Minibinder variants against a Flavobacteriaceae HPt domain-containing protein

The target is an HPt domain-containing protein from Flavobacteriaceae, possibly a single domain of it.

Target sequence: MKMINIFNFSSVKKDERLKKADISKLKEDCLADKEYMNEIVALLNENIEEFYETTAISIKAKERFSISRAAHKVRNGLEMVKANSLLDYLDMIQKECQHLNTYDNISNLISGFKNEYIAVLNEIRKQINELDA

Starting binder sequence: ARERIRAVRRIFLWAVDVVVDKYAGKGDPEELARELVRIVRRFRELVEKVLLAAAILKALGLPDPDDD

All structures and changes in binding described here are computed, not measured.

Design 1 makes the edit L46M in the binder's second helix, where leucine rests against target C30, L31 and Y36. It is a better predicted binder than the start and becomes the best design so far. Methionine keeps L31 and Y36 and trades C30 for target D33, while binder V19 loses contact with target L43. The longer, more flexible side chain may fit this partly polar surface more comfortably.

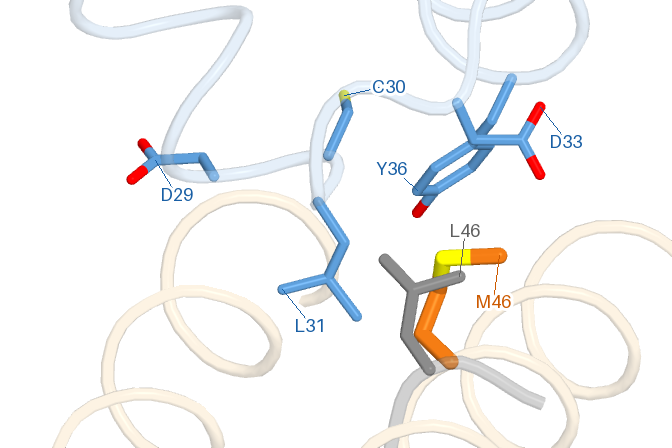
L46M beside target C30, L31, D33 and Y36, with the old side chain in gray, the new one in orange and target residues in blue. Only one of the repeated predictions is pictured each time, with dashes for its possible hydrogen bonds; some don't hold up in repeat predictions, and the text doesn't count them.

Design 2 tries R42A, also in the second helix. The arginine forms salt bridges with target D33 and E39 and leans on Y36. The edit is predicted to be harmful and is dropped. Alanine still touches Y36, but both bridges disappear, as do the contacts of binder D21 with target K73 and binder V50 with target L31. This acidic patch probably needs a positive partner.

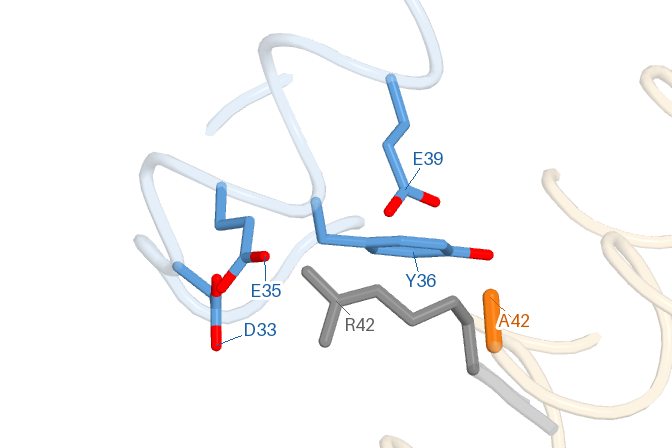
R42A with target D33, E35, Y36 and E39.

Design 3 combines W14R and R42K. Binder W14, in the first helix, lies against target I40, L43, L44, G77 and M80, while R42 pairs with target D33 and E39. In silico, the design underperforms the best so far by a wide margin, and neither edit is kept. No reliable binding arrangement emerges, so there are no new contacts to read. A charge in a hydrophobic patch is a plausible cause, but its effect cannot be separated from that of the lysine.

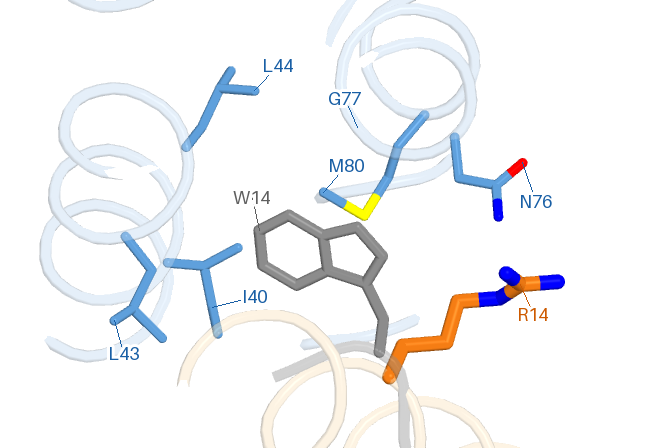
W14R, laid onto the earlier design's pose, among target I40, L43, L44, G77 and M80.

Design 4 carries D21E in the first helix, where aspartate touches target K73 and forms a salt bridge with it. Predicted binding is about the same, so D21 stays. Glutamate makes the same contacts, suggesting that either length of acidic side chain can reach the flexible lysine.

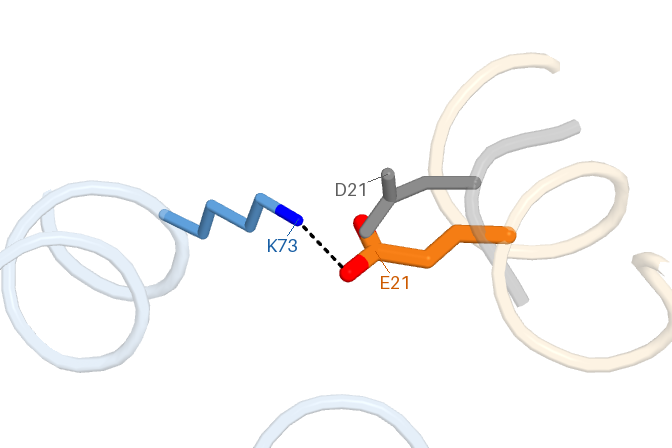
D21E next to target K73.

Design 5 places K26R in the binder's loop, where lysine only grazes target E50. The edit is predicted to be harmless but brings no clear gain, and it is not kept. Arginine forms salt bridges with target E50 and E53. These may add little because water competes for surface charges.

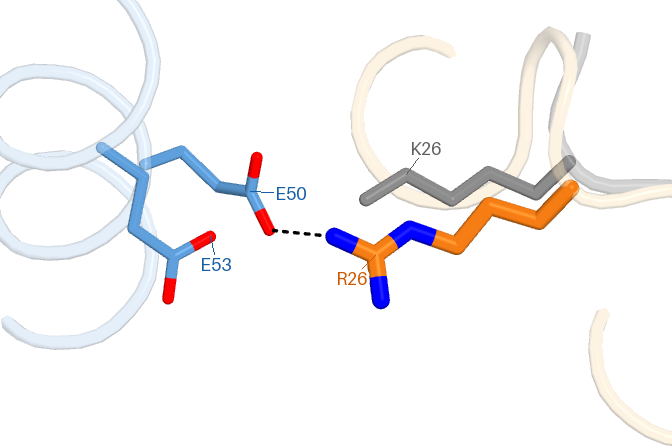
K26R with target E50 and E53.

Design 6 uses R42W to replace the arginine that contacts target D33, Y36 and E39. This is a far poorer predicted binder, and R42 remains. Tryptophan retains only Y36, and binder M46 loses target D33. As with alanine, the missing charge probably matters, and the bulky ring may add to the cost by disturbing its neighbors.

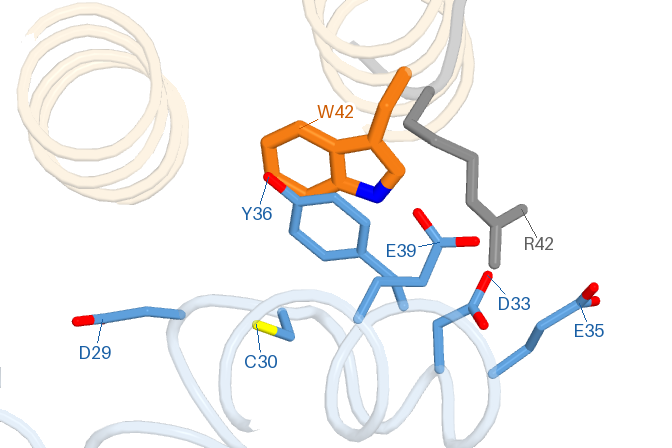
R42W near target D33, E35, Y36 and E39.

Design 7 introduces A15E in the first helix, where alanine makes only faint contact with target I40 and L43. It performs about as well in silico as the best design so far and is set aside. Glutamate lies against both residues and target Y36, to which it also hydrogen-bonds, and binder V19 regains target L43. The cost of placing a charge beside hydrophobic groups may cancel these gains.

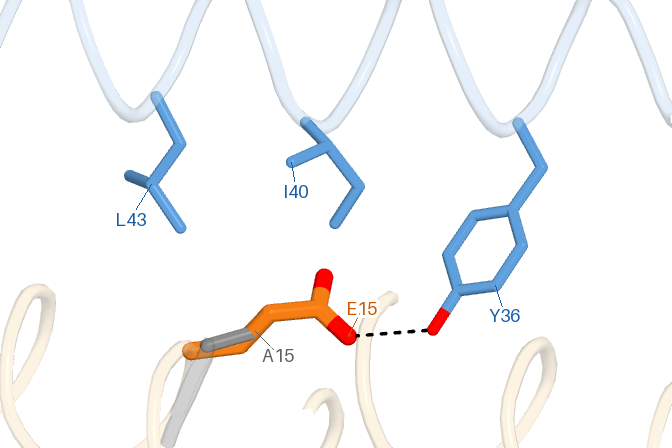
A15E with target Y36, I40 and L43.

Design 8 makes the edit W14I, replacing the ring that covers target I40, L43, L44, G77 and M80. It is predicted to be very harmful and is discarded. Isoleucine manages only a glancing contact with M80. Hydrophobic character alone seems insufficient when the side chain is too short to span the patch.

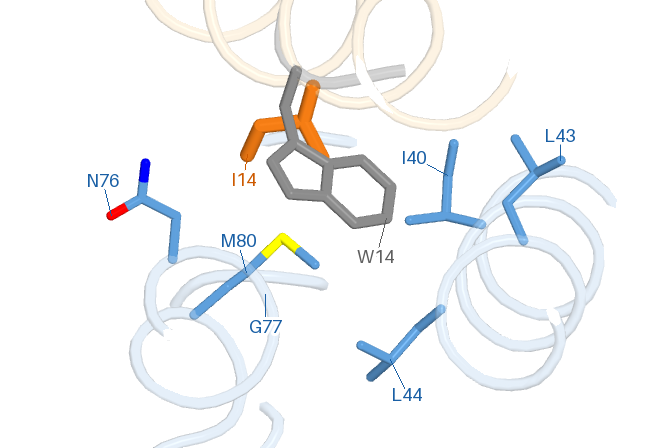
W14I among target I40, L43, L44, G77 and M80.

Design 9 tries A7R in the first helix, where alanine sits against target D29. The edit is neutral in silico and is not carried forward. Arginine touches target E28 and D29 without forming a salt bridge, and binder M46 loses target D33. The added charge apparently finds no productive pairing.

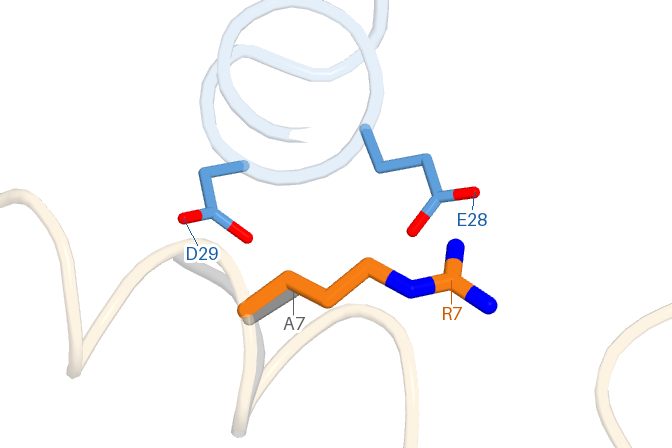
A7R beside target E28 and D29.

Design 10 pairs R42N with M46R. Binder R42 bridges to target D33 and E39, M46 touches target L31 and D33, and both meet target Y36. The result is a much poorer predicted binder, so both edits are dropped. Asparagine keeps Y36 and hydrogen-bonds to E39, while R46 keeps methionine's partners and adds a salt bridge to D33. Moving the charge one helical turn seems not to replace R42, though either edit could be responsible.

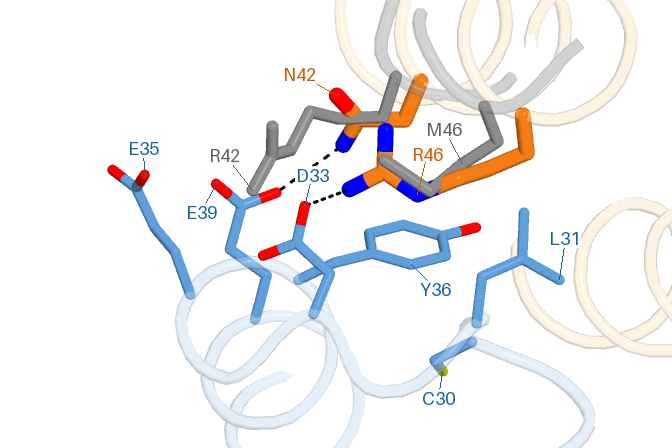
R42N and M46R with target L31, D33, Y36 and E39.

Design 11 carries A7G, removing the methyl group that touches target D29. It outperforms the best design so far in silico and takes its place. Glycine hardly reaches D29, but binder I11 gains contact with target C30. The missing side chain may let the helix settle closer, outweighing glycine's usual cost to helix stability.

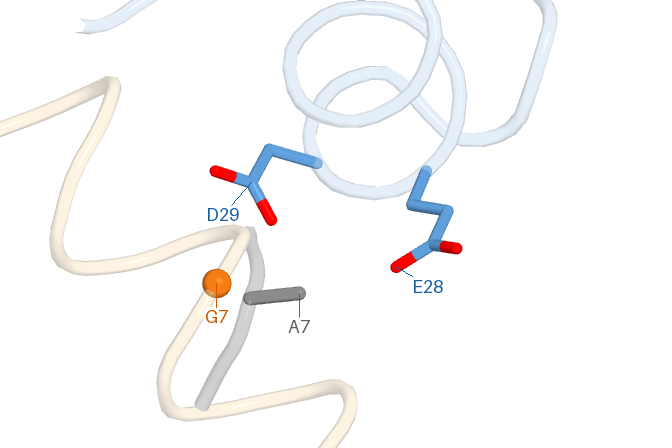
A7G beside target E28 and D29.

Design 12 tests W14Y. In the current structure, tryptophan contacts target I40, L43, L44, N76, G77 and M80. The edit is predicted to be harmless, though without benefit, and W14 stays. Tyrosine holds I40, G77 and M80, while binder I11 loses target M80. Given the isoleucine result, a large aromatic ring may supply most of what this site needs, even with less coverage.

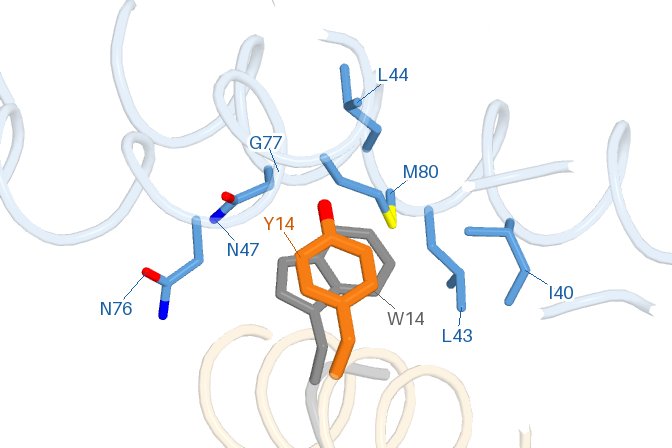
W14Y among target I40, L43, L44, N76, G77 and M80.

Design 13 combines R42F and M46Y. Binder R42 now forms salt bridges with target E35 and E39 and touches Y36, while binder M46 lies on target L31, D33 and Y36. The pair is predicted to be strongly harmful and is not kept. The binder cannot be placed on the target with confidence. Lost charge and crowding by two rings are both possible reasons, and neither edit is isolated.

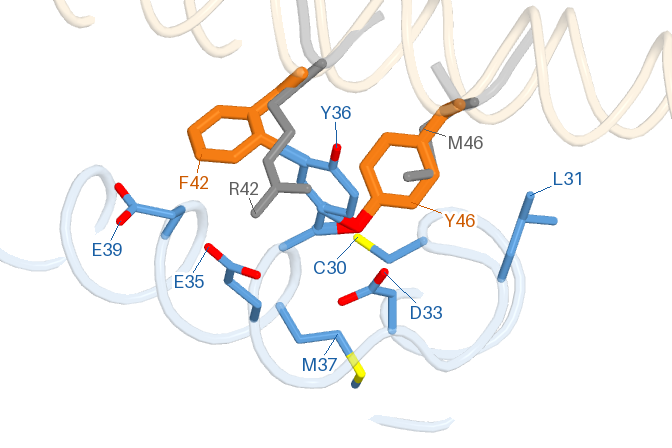
R42F and M46Y with target L31, D33, E35, Y36 and E39.

Design 14 reverses two charges with E3R in the first helix and E35R in the second. Neither binder glutamate has a consistent contact with the target. This is a better predicted binder and becomes the best design so far. Binder R3 forms a salt bridge with target E28, and binder R35 forms one with target E46. Binder V19 and D21 also gain close contact with target L43 and K73, respectively. A better charge match to the acidic surface is the likely reason, but each edit's share is unknown.

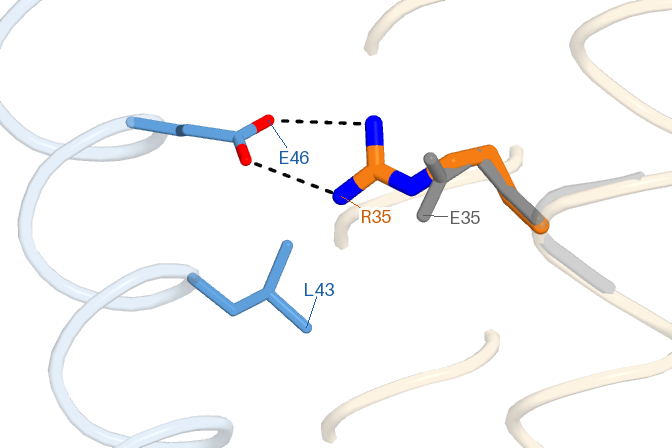
Binder edit E35R near target L43 and E46.

Design 15 makes the edits I11M and A15V in the first helix. Isoleucine nestles among target D29, C30, Y36, I40 and M80, and alanine just brushes target L43. The design underperforms in silico, and both edits are dropped. Methionine keeps the same partners, valine rests on L43, and binder K22 gains a salt bridge to target E50. However, binder W14 loses target N76, and binder D21 no longer packs against target K73. The added bulk may shift the helix, though the contacts do not show which edit is responsible.

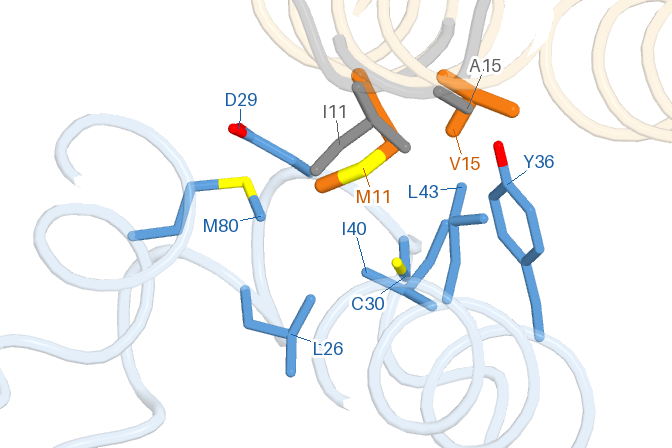
I11M and A15V with target D29, C30, Y36, I40, L43 and M80.

Design 16 tries R38H in the second helix, where arginine forms a salt bridge with target E39. Predicted binding is essentially unchanged, and R38 is retained. Histidine hydrogen-bonds to the same glutamate, so a polar contact may be enough here.

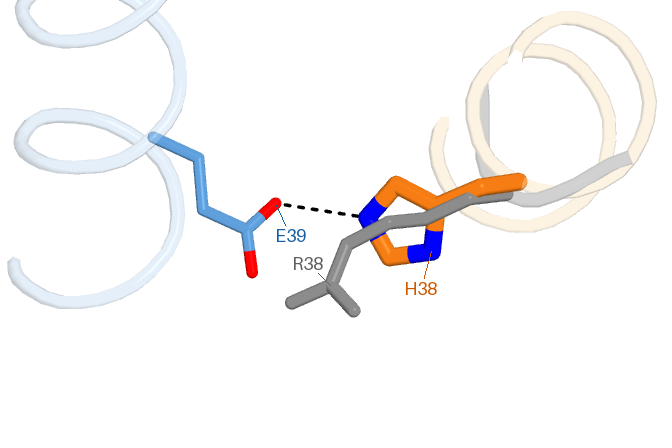
R38H next to target E39.

The best design overall is design 14, which carries E3R, A7G, E35R and L46M. It is a far better predicted binder than the start, and its interface is modelled with confidence.

Final binder sequence: ARRRIRGVRRIFLWAVDVVVDKYAGKGDPEELARRLVRIVRRFREMVEKVLLAAAILKALGLPDPDDD

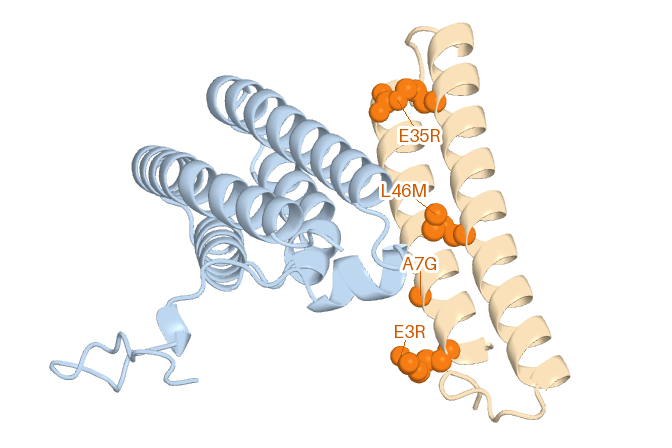
The whole final complex, with the target in pale blue, the binder in pale orange and side chains that differ from the start as orange spheres.

For this target, the predictions favor a hydrophobic center bordered mostly by positive charge. On the binder's first helix, position 14 needs a large aromatic residue, tryptophan or tyrosine, over target I40, G77 and M80. Binder I11 fills the adjoining surface, and V18 and V19 cover target L43. Glycine is favored over alanine at position 7, and methionine over leucine at position 46, which joins binder V8 and V50 around target L31.

Around that center, the predictions favor arginine at binder position 42, facing target D33, E35 and E39. Arginines at positions 3 and 35, tested only together, are favored opposite target E28 and E46. Binder R4, R10, K22 and K49 make further modelled salt bridges but are untested. Position 21 accepts either acidic residue opposite target K73, and positions 26 and 38 tolerate the edits tried.

The predictions argue against a small or bulky uncharged residue at binder position 42 and a short aliphatic one at 14. On the weaker evidence of paired edits, they also discourage a charge at 14, aromatic rings at both 42 and 46, moving the arginine from 42 to 46, and combining methionine at 11 with valine at 15. Extra contacts alone, as with K26R and A15E, do not ensure better predicted binding.